# Reshaping a minibinder against a bacterial UPF0173 hydrolase

The target is the UPF0173 metal-dependent hydrolase B1H11_02500: MKITFLGHAGFMVHSEVVTIVDPFLTGNPKAGFSPEEISEADIVLVTHSHPDHLGDSVSIAKRTGAVLVGVHEIVVSDELAGEGMNIGGTIKIKGVPITMVKAEHSTGIGDSAGFIWKQDGRVLYHMGDTGLFSDMKLISELYKPDIIFIPIGDRYTMDPMQATMASEWINPKWVFPAHYGTFPFLVQNAEDFAEKVKKVSDAEVVILPPGGSIEI

The starting design is a 93-residue minibinder: MSSSSSGSDLALLLAANGADNDPMLRFNALMAELTSLIRQAGQPDVSEETYEELARELIEVIKAIAELMGMDDEELKKYAEYFLKRYERARSQ

Computed backbone of the complex, before any changes:
């Protein structure tokens, strides 16, 4: 599978399907792409209604024909009817099982969430925006994520220390830091986080520049 | 939520949304105003005077976003070029 960092908290996962999570491109000077450069997607996951996550989700789904997935309130309030779900549930979209899980974060419309999905024989966990919470151990036990996308930016989410603890609890094969560097009031880089994780886990911390990719 | 037509209107927009105290609320308000200005430029029967006034407001909003996000000169140039192009295209459509 190929994993591309779109910038901020946005990722694209390409394999048997193309899954996009939280594409924030329009208005983001740290984005890896213009919105128009996103020409294919099968699934768009939206963790919560904040503009730096909802972003270009609707326009991408309209242009590509992708299924937009999020809490009912987010997907009903758009021009494009998507697939609504809620925390604890699992739906199947284009052969992909998608589970919505808890996130500890305020939002304007609906609840904040994370996503667990299975693609290319691997379990992915995008945490959205969240503080640290102990039920991450339960999520780890139930789903055993191979890949996590984890916020490290502080102020509105976990800081690098808290994110290191979450990474240790989950003990995935790959860790992708997110929600840093985009704004000057966030943590600006991920290297200290990567060093901390290496002391407590065998996980590989993958730091991608916006627009960068890795094949795994 | 509210539209702005000048620098003083931008200050009123930010104050009305409580954006003076939270940088993410400020970012959200500025992005909403940017979108609104581009939409207004594309409305039927926009005069040359109004179009030029909206362009000045757009530049002020872009500068405010650049300051908030800590853009360097190269980032600001690319950001401004992107939105000015969209602004011009809105009128021609």
């Amino acid at each position: 599978m190929k994993i591309t960092f779109l910038g901020h908290a946005g990722f694209m996962v390409h394999s048997e399907v193309v899954t996009i999570v939280d594409p924030f491109l329009t208005g983001n000077p740290k984005a890896g792409f213009s919105p128009e450069e996103i020409s294919e997607a099968d699934i768009v996951l939206v963790t919560h209604s904040h503009p730096d996550h909802l972003g270009d989700s609707v326009s991408i789904a309209k242009r590509t024909g992708a299924v937009l997935v999020g809490v009912h309130e987010i997907v009903v309030s758009d021009e494009l009817a998507g697939e609504g779900m809620n925390i604890g549930g699992t739906i199947k979209i284009k052969g992909v099982p998608i589970t919505m899980v808890k996130a500890e974060h305020s939002t304007g419309i609906g609840d904040s969430a994370g996503f667990i999905w299975k693609q290319d024989g691997r379990v992915l966990y995008h945490m959205g925006d969240t503080g640290l919470f102990s039920d991450m151990k339960l999520i780890s036990e139930l789903y055993k994520p191979d890949i996590i996308f984890i916020p490290i930016g502080d102020r509105y989410t976990m800081d690098p220390m808290q994110a290191t603890m979450a990474s240790e609890w989950i003990n995935p094969k790959w860790v992708f830091p997110a929600h840093y560097g985009t704004f000057p009031f966030l943590v600006q880089n991920a290297e200290d986080f990567a060093e901390k994780v290496k002391k407590v886990s065998d996980a590989e911390v993958v730091i991608l520049p916006p627009g960068g990719s890795i094949e795994i | 939520m509210s539209s702005s037509s000048s620098g003083s209107d931008l200050a009123l927009l930010l104050a009305a949304n409580g954006a003076d105290n939270d940088p993410m609320l400020r970012f959200n308000a500025l992005m909403a105003e940017l979108t609104s200005l581009i939409r207004q430029a594309g409305q039927p029967d926009v005069s040359e005077e109004t179009y030029e006034e909206l362009a000045r407001e757009l530049i002020e909003v872009i500068k405010a976003i650049a300051e908030l996000m800590g853009m360097d000169d190269e980032e600001l140039k690319k950001y401004a070029e992107y939105f000015l192009k969209r602004y011009e295209r809105a009128r021609s459509q």

The site lies mostly on target loops, including F24 to K30, H50 to D52, R155 and Y156, and T182 to F185. The binder faces them with helices 2, 3 and 4. All structures and binding effects here are model predictions, not experimental findings.

## I38V and Y82E

What do I38V in helix 2 and Y82E in helix 4 do? Predicted affinity rises, making this the running best.

Position 38 has no steady target contact either way, and glutamate gives up tyrosine's faint touch on the target's T26, P35 and E36. Binder F27 gains the target's P51 and D52, while binder E75 loses its salt bridge to target K30. The fit seems to shift, but neither replacement can be credited alone.

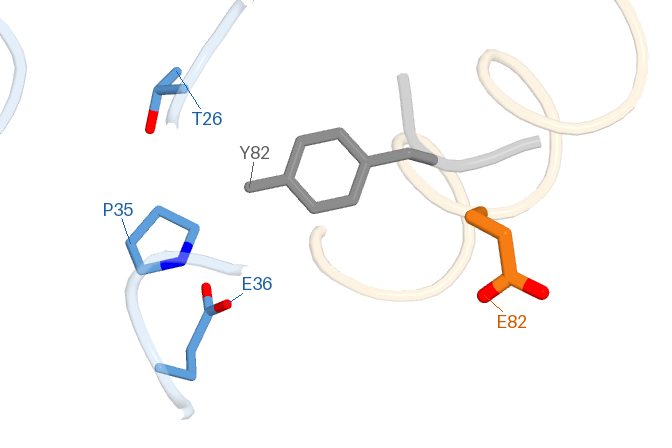
Y82E beside target T26, P35 and E36, with the old side chain gray, the new one orange and target residues blue. Dashes in these pictures mark polar contacts in a single prediction; some don't hold up in repeat predictions, and the text doesn't count them.

## N28Y and M71V

How does N28Y in helix 2 fare with M71V in a loop? The pair scores above the running best and takes its place.

Binder N28 packs only on the target's P51. Tyrosine keeps that contact and reaches the target's H50, packing against it and forming a hydrogen bond. Valine, like methionine, rests on target P29. The tyrosine's reach is the likelier cause, though it is not tested separately.

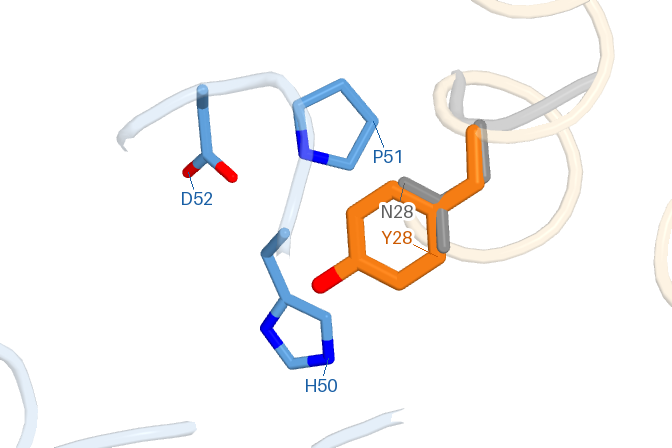
N28Y with target H50, P51 and D52.

## D22A and F83H

What about D22A, just before helix 2, with F83H in helix 4? Predicted binding is reduced, and both are dropped.

Alanine cannot make aspartate's hydrogen bond to the target's Y156, and the more polar histidine loses phenylalanine's packing on target T26. Either loss could be responsible.

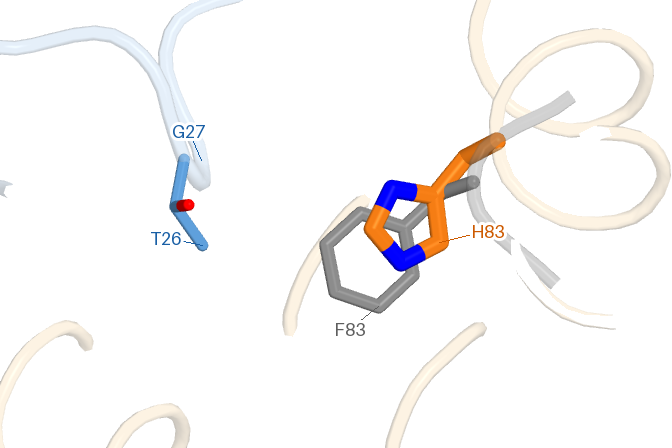
F83H near target T26 and G27.

## A32R and R39A

Do A32R and R39A, both in helix 2, matter? Predicted binding is essentially unchanged, so the running best stays.

Neither position holds a steady target contact before or after, which may be why moving the positive charge has so little effect.

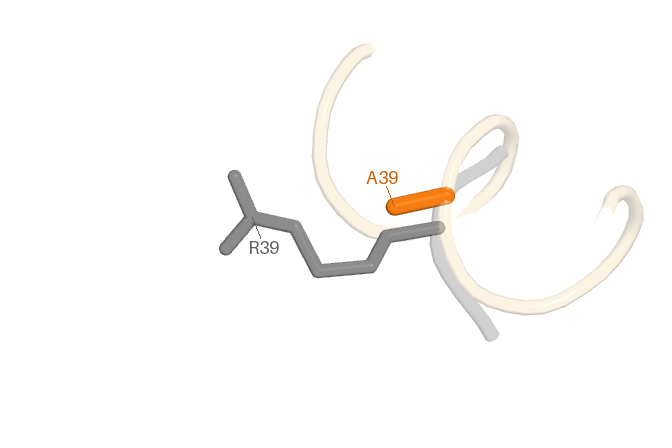
R39A, with no target residue close enough to draw.

## L68I

What follows from L68I in helix 3? It scores level with the running best and is not kept.

Leucine grazes the target's F183, P184 and F185, while isoleucine packs against both phenylalanines. Binder R86 meanwhile loses target S34. Either hydrophobic shape appears acceptable beside these rings.

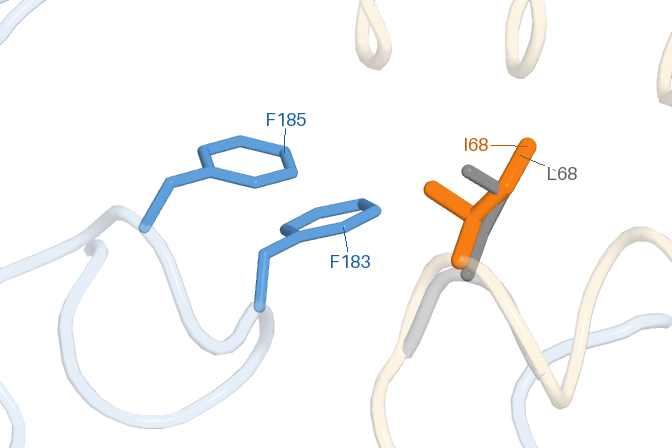
L68I against target F183 and F185.

## M31Q and T35M

How does helix 2 take M31Q and T35M? Predicted affinity holds steady, and neither is carried forward.

M31 packs on the target's F24 and P51. Glutamine keeps P51 and trades F24 for a hydrogen bond to the backbone of target T26, a residue the longer M35 now packs against. Gains and losses may cancel.

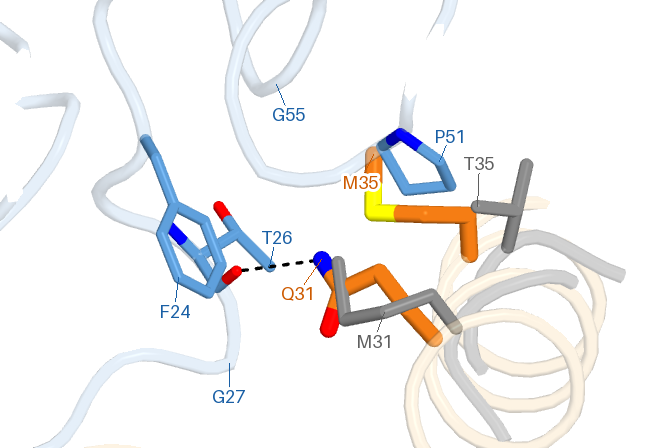
M31Q and T35M among target F24, T26, G27 and P51.

## M31Q and A80I

And M31Q with A80I in helix 4? By the model, this variant is about as likely to bind, so the running best stands.

Here glutamine retains the target's F24 and P51 and bonds to the backbone of target G27. Position 80 has no steady contact with either side chain. The new bond may only repay the cost of taking an amide out of water.

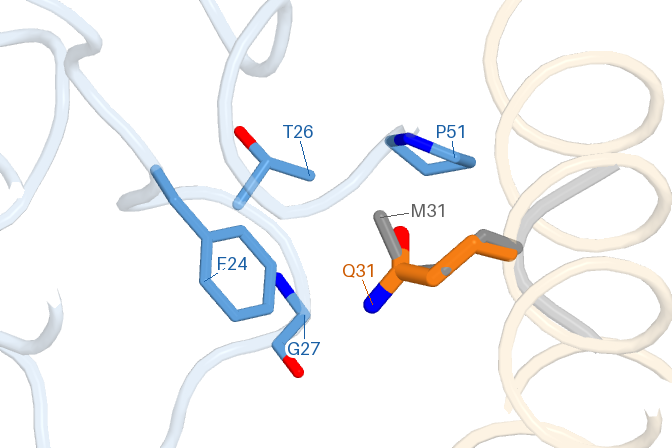
M31Q with target F24, T26, G27 and P51.

## E57M

What does E57M do in helix 3? The score barely moves, and the replacement is set aside.

Neither the charged glutamate nor the oily methionine engages the target, which fits the flat result.

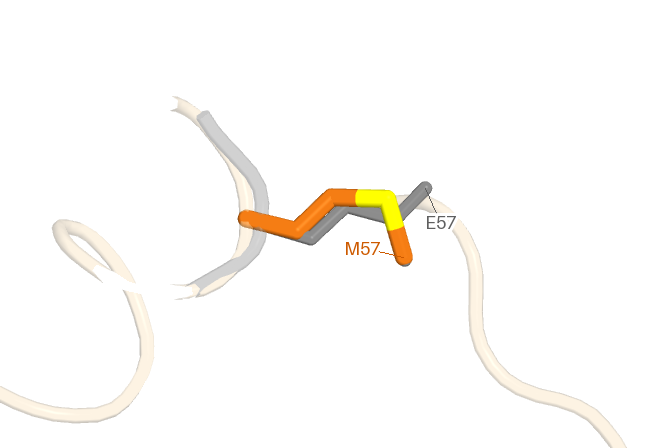
E57M, with no target residue within drawing range.

## M69H and Y79Q

What happens with M69H in helix 3 and Y79Q in helix 4? Predicted affinity falls sharply, and the pair is discarded.

In the running best, M69 packs on the target's N28, P29 and F183. Binder Y79 lies over target G27 to P29 and hydrogen-bonds to that loop's backbone. The model cannot place the variant with confidence, so its contacts are unknown. These more polar side chains plausibly weaken the grip around the proline, though their shares cannot be separated.

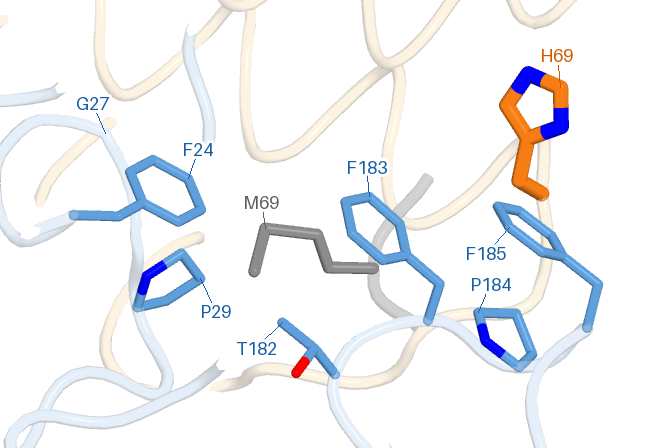
M69H, laid onto the earlier design's pose, near target F24, P29 and F183.

## Y87L

How does Y87L in helix 4 compare? It is superior by the score and becomes the running best.

Neither side chain makes steady target contact. Binder L34 gains the target's T26 and binder M69 packs on target K30, but each of these also appears in variants that do not improve. The contacts leave this gain unexplained.

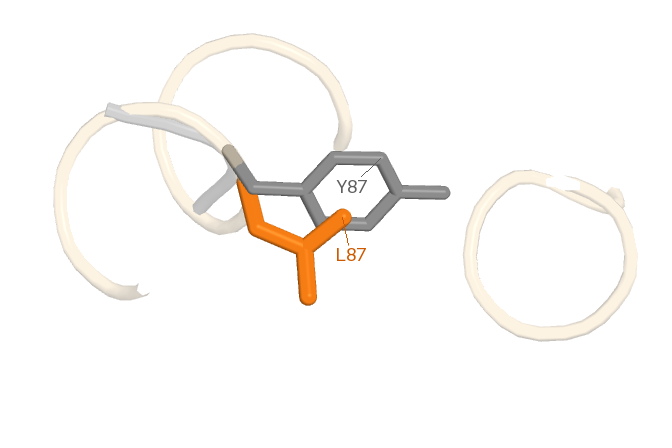
Y87L, with no target residue near enough to show.

## I65K and L68I

What comes of I65K and L68I together in helix 3? The variant scores far below the running best and is rejected.

I65 only brushes the target's G27, whereas lysine hydrogen-bonds to its backbone. I68 again packs on target F183 and F185. Binder F27, L34 and M69 lose the target's D52, T26 and K30, respectively. Since L68I alone is neutral on the earlier design, lysine is the suspect: a partly buried charge could cost more than its bond returns.

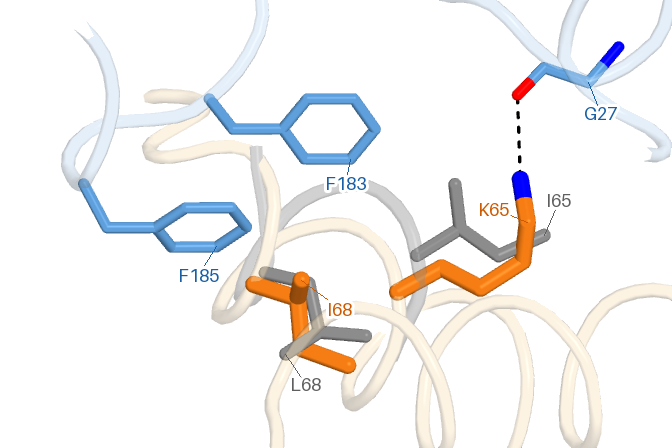
I65K and L68I by target G27, F183 and F185.

## M31Q and A32R

What about the helix 2 neighbors M31Q and A32R? Predicted binding stays about the same, and neither is adopted.

Glutamine keeps methionine's packing on the target's F24 and P51 and adds the bond to target G27. Arginine, unlike alanine, skims target P51, apparently too lightly to matter.

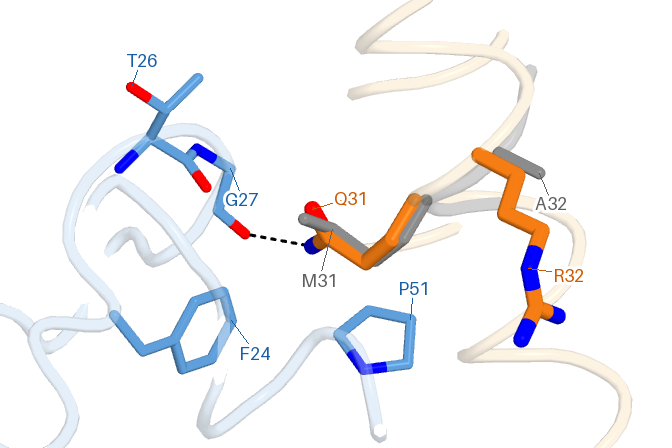
M31Q and A32R near target F24, T26, G27 and P51.

## A32R and T35M

Do A32R and T35M in helix 2 make a difference? They score alongside the running best, which remains.

Both lengthen side chains that lack steady target contact. R32 finds no partner and M35 merely grazes the target's T26, suggesting that both sit at the rim.

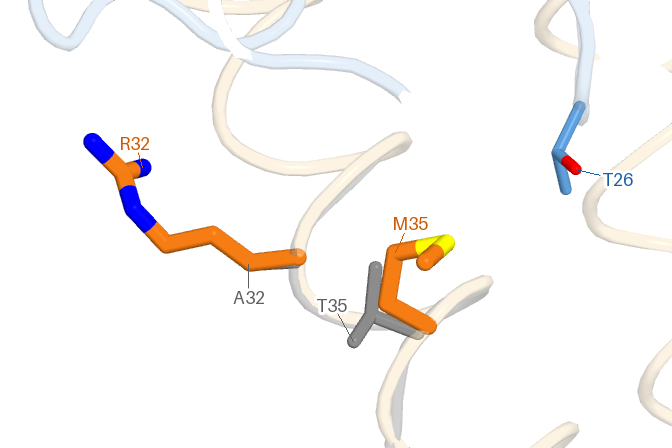
A32R and T35M with target T26.

## F27R and Y79P

How do F27R in helix 2 and Y79P in helix 4 fare? The variant is far less likely to bind, by the model, and is dropped.

Binder F27 normally packs on the target's F24, D52 and F183, and binder Y79 covers target G27 to P29. No reliable pose emerges for the variant. Arginine brings charge to a largely aromatic patch, while proline removes tyrosine's ring and hydroxyl and may distort the helix. Either could be enough.

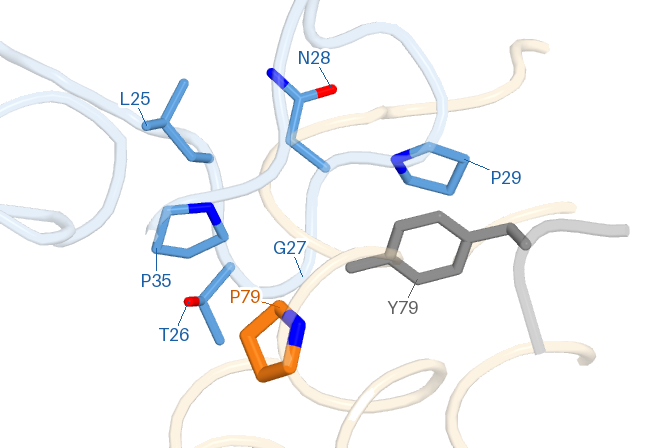
Y79P, laid onto the earlier design's pose, beside target T26 to P29.

## A32R and L68I

What does A32R in helix 2 do with L68I in helix 3? Predicted affinity is little changed, so the running best continues.

R32 brushes the target's P51, and I68 firms up leucine's light touch on target F183 and F185. That I68 is tolerated here too strengthens the case against I65K.

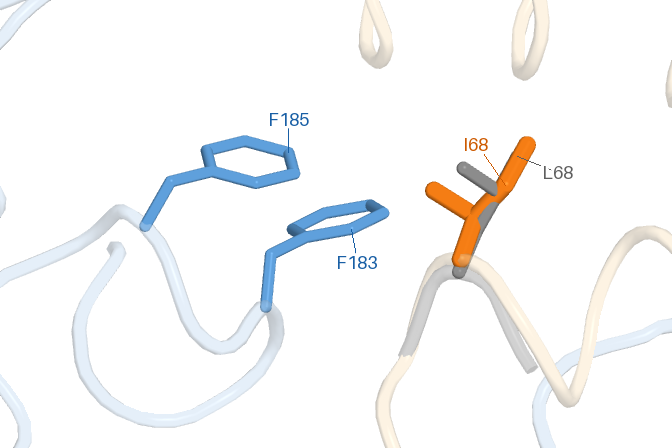
L68I next to target F183 and F185.

## M31Q and L68I

And M31Q in helix 2 with L68I in helix 3? The score is about even, and neither is retained.

Q31 packs on the target's F24, G27 and P51 and bonds to the G27 backbone, while I68 meets target F183 and F185. Binder R39 also forms a salt bridge with target E79. The added contacts bring no predicted benefit.

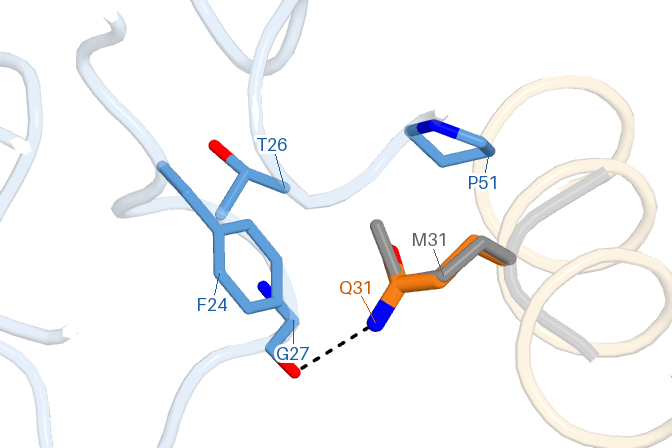
M31Q beside target F24, T26, G27 and P51.

## What this target wants

The overall best carries N28Y, I38V, M71V, Y82E and Y87L. It scores far above the start, with a confidently predicted interface: MSSSSSGSDLALLLAANGADNDPMLRFYALMAELTSLVRQAGQPDVSEETYEELARELIEVIKAIAELMGVDDEELKKYAEEFLKRLERARSQ

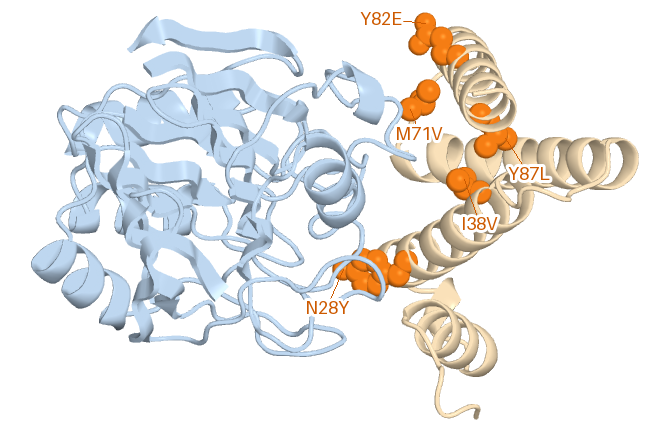
The final complex, with the target pale blue, the binder pale orange and side chains that differ from the start as orange spheres.

The predictions favor a hydrophobic center, with binder P23, M24 and F27 against the target's F24, F183 and F185, and binder M69, V71 and Y79 around target P29. Around it, they favor polar groups with partners: binder D22 for target R155 and Y156, the tyrosine at binder position 28 for target H50, and binder R86 for target E36.

Binder position 31 accepts methionine or glutamine, and 68 leucine or isoleucine. The replacements tried at 32, 35, 39, 57 and 80 make little difference, whereas leucine at 87 is favored without steady target contact.

The predictions argue against lysine at binder position 65, against replacing Y79 together with F27 or M69, and against giving up D22 and F83 together. These warnings all come from paired replacements, so blame on any single position remains an inference.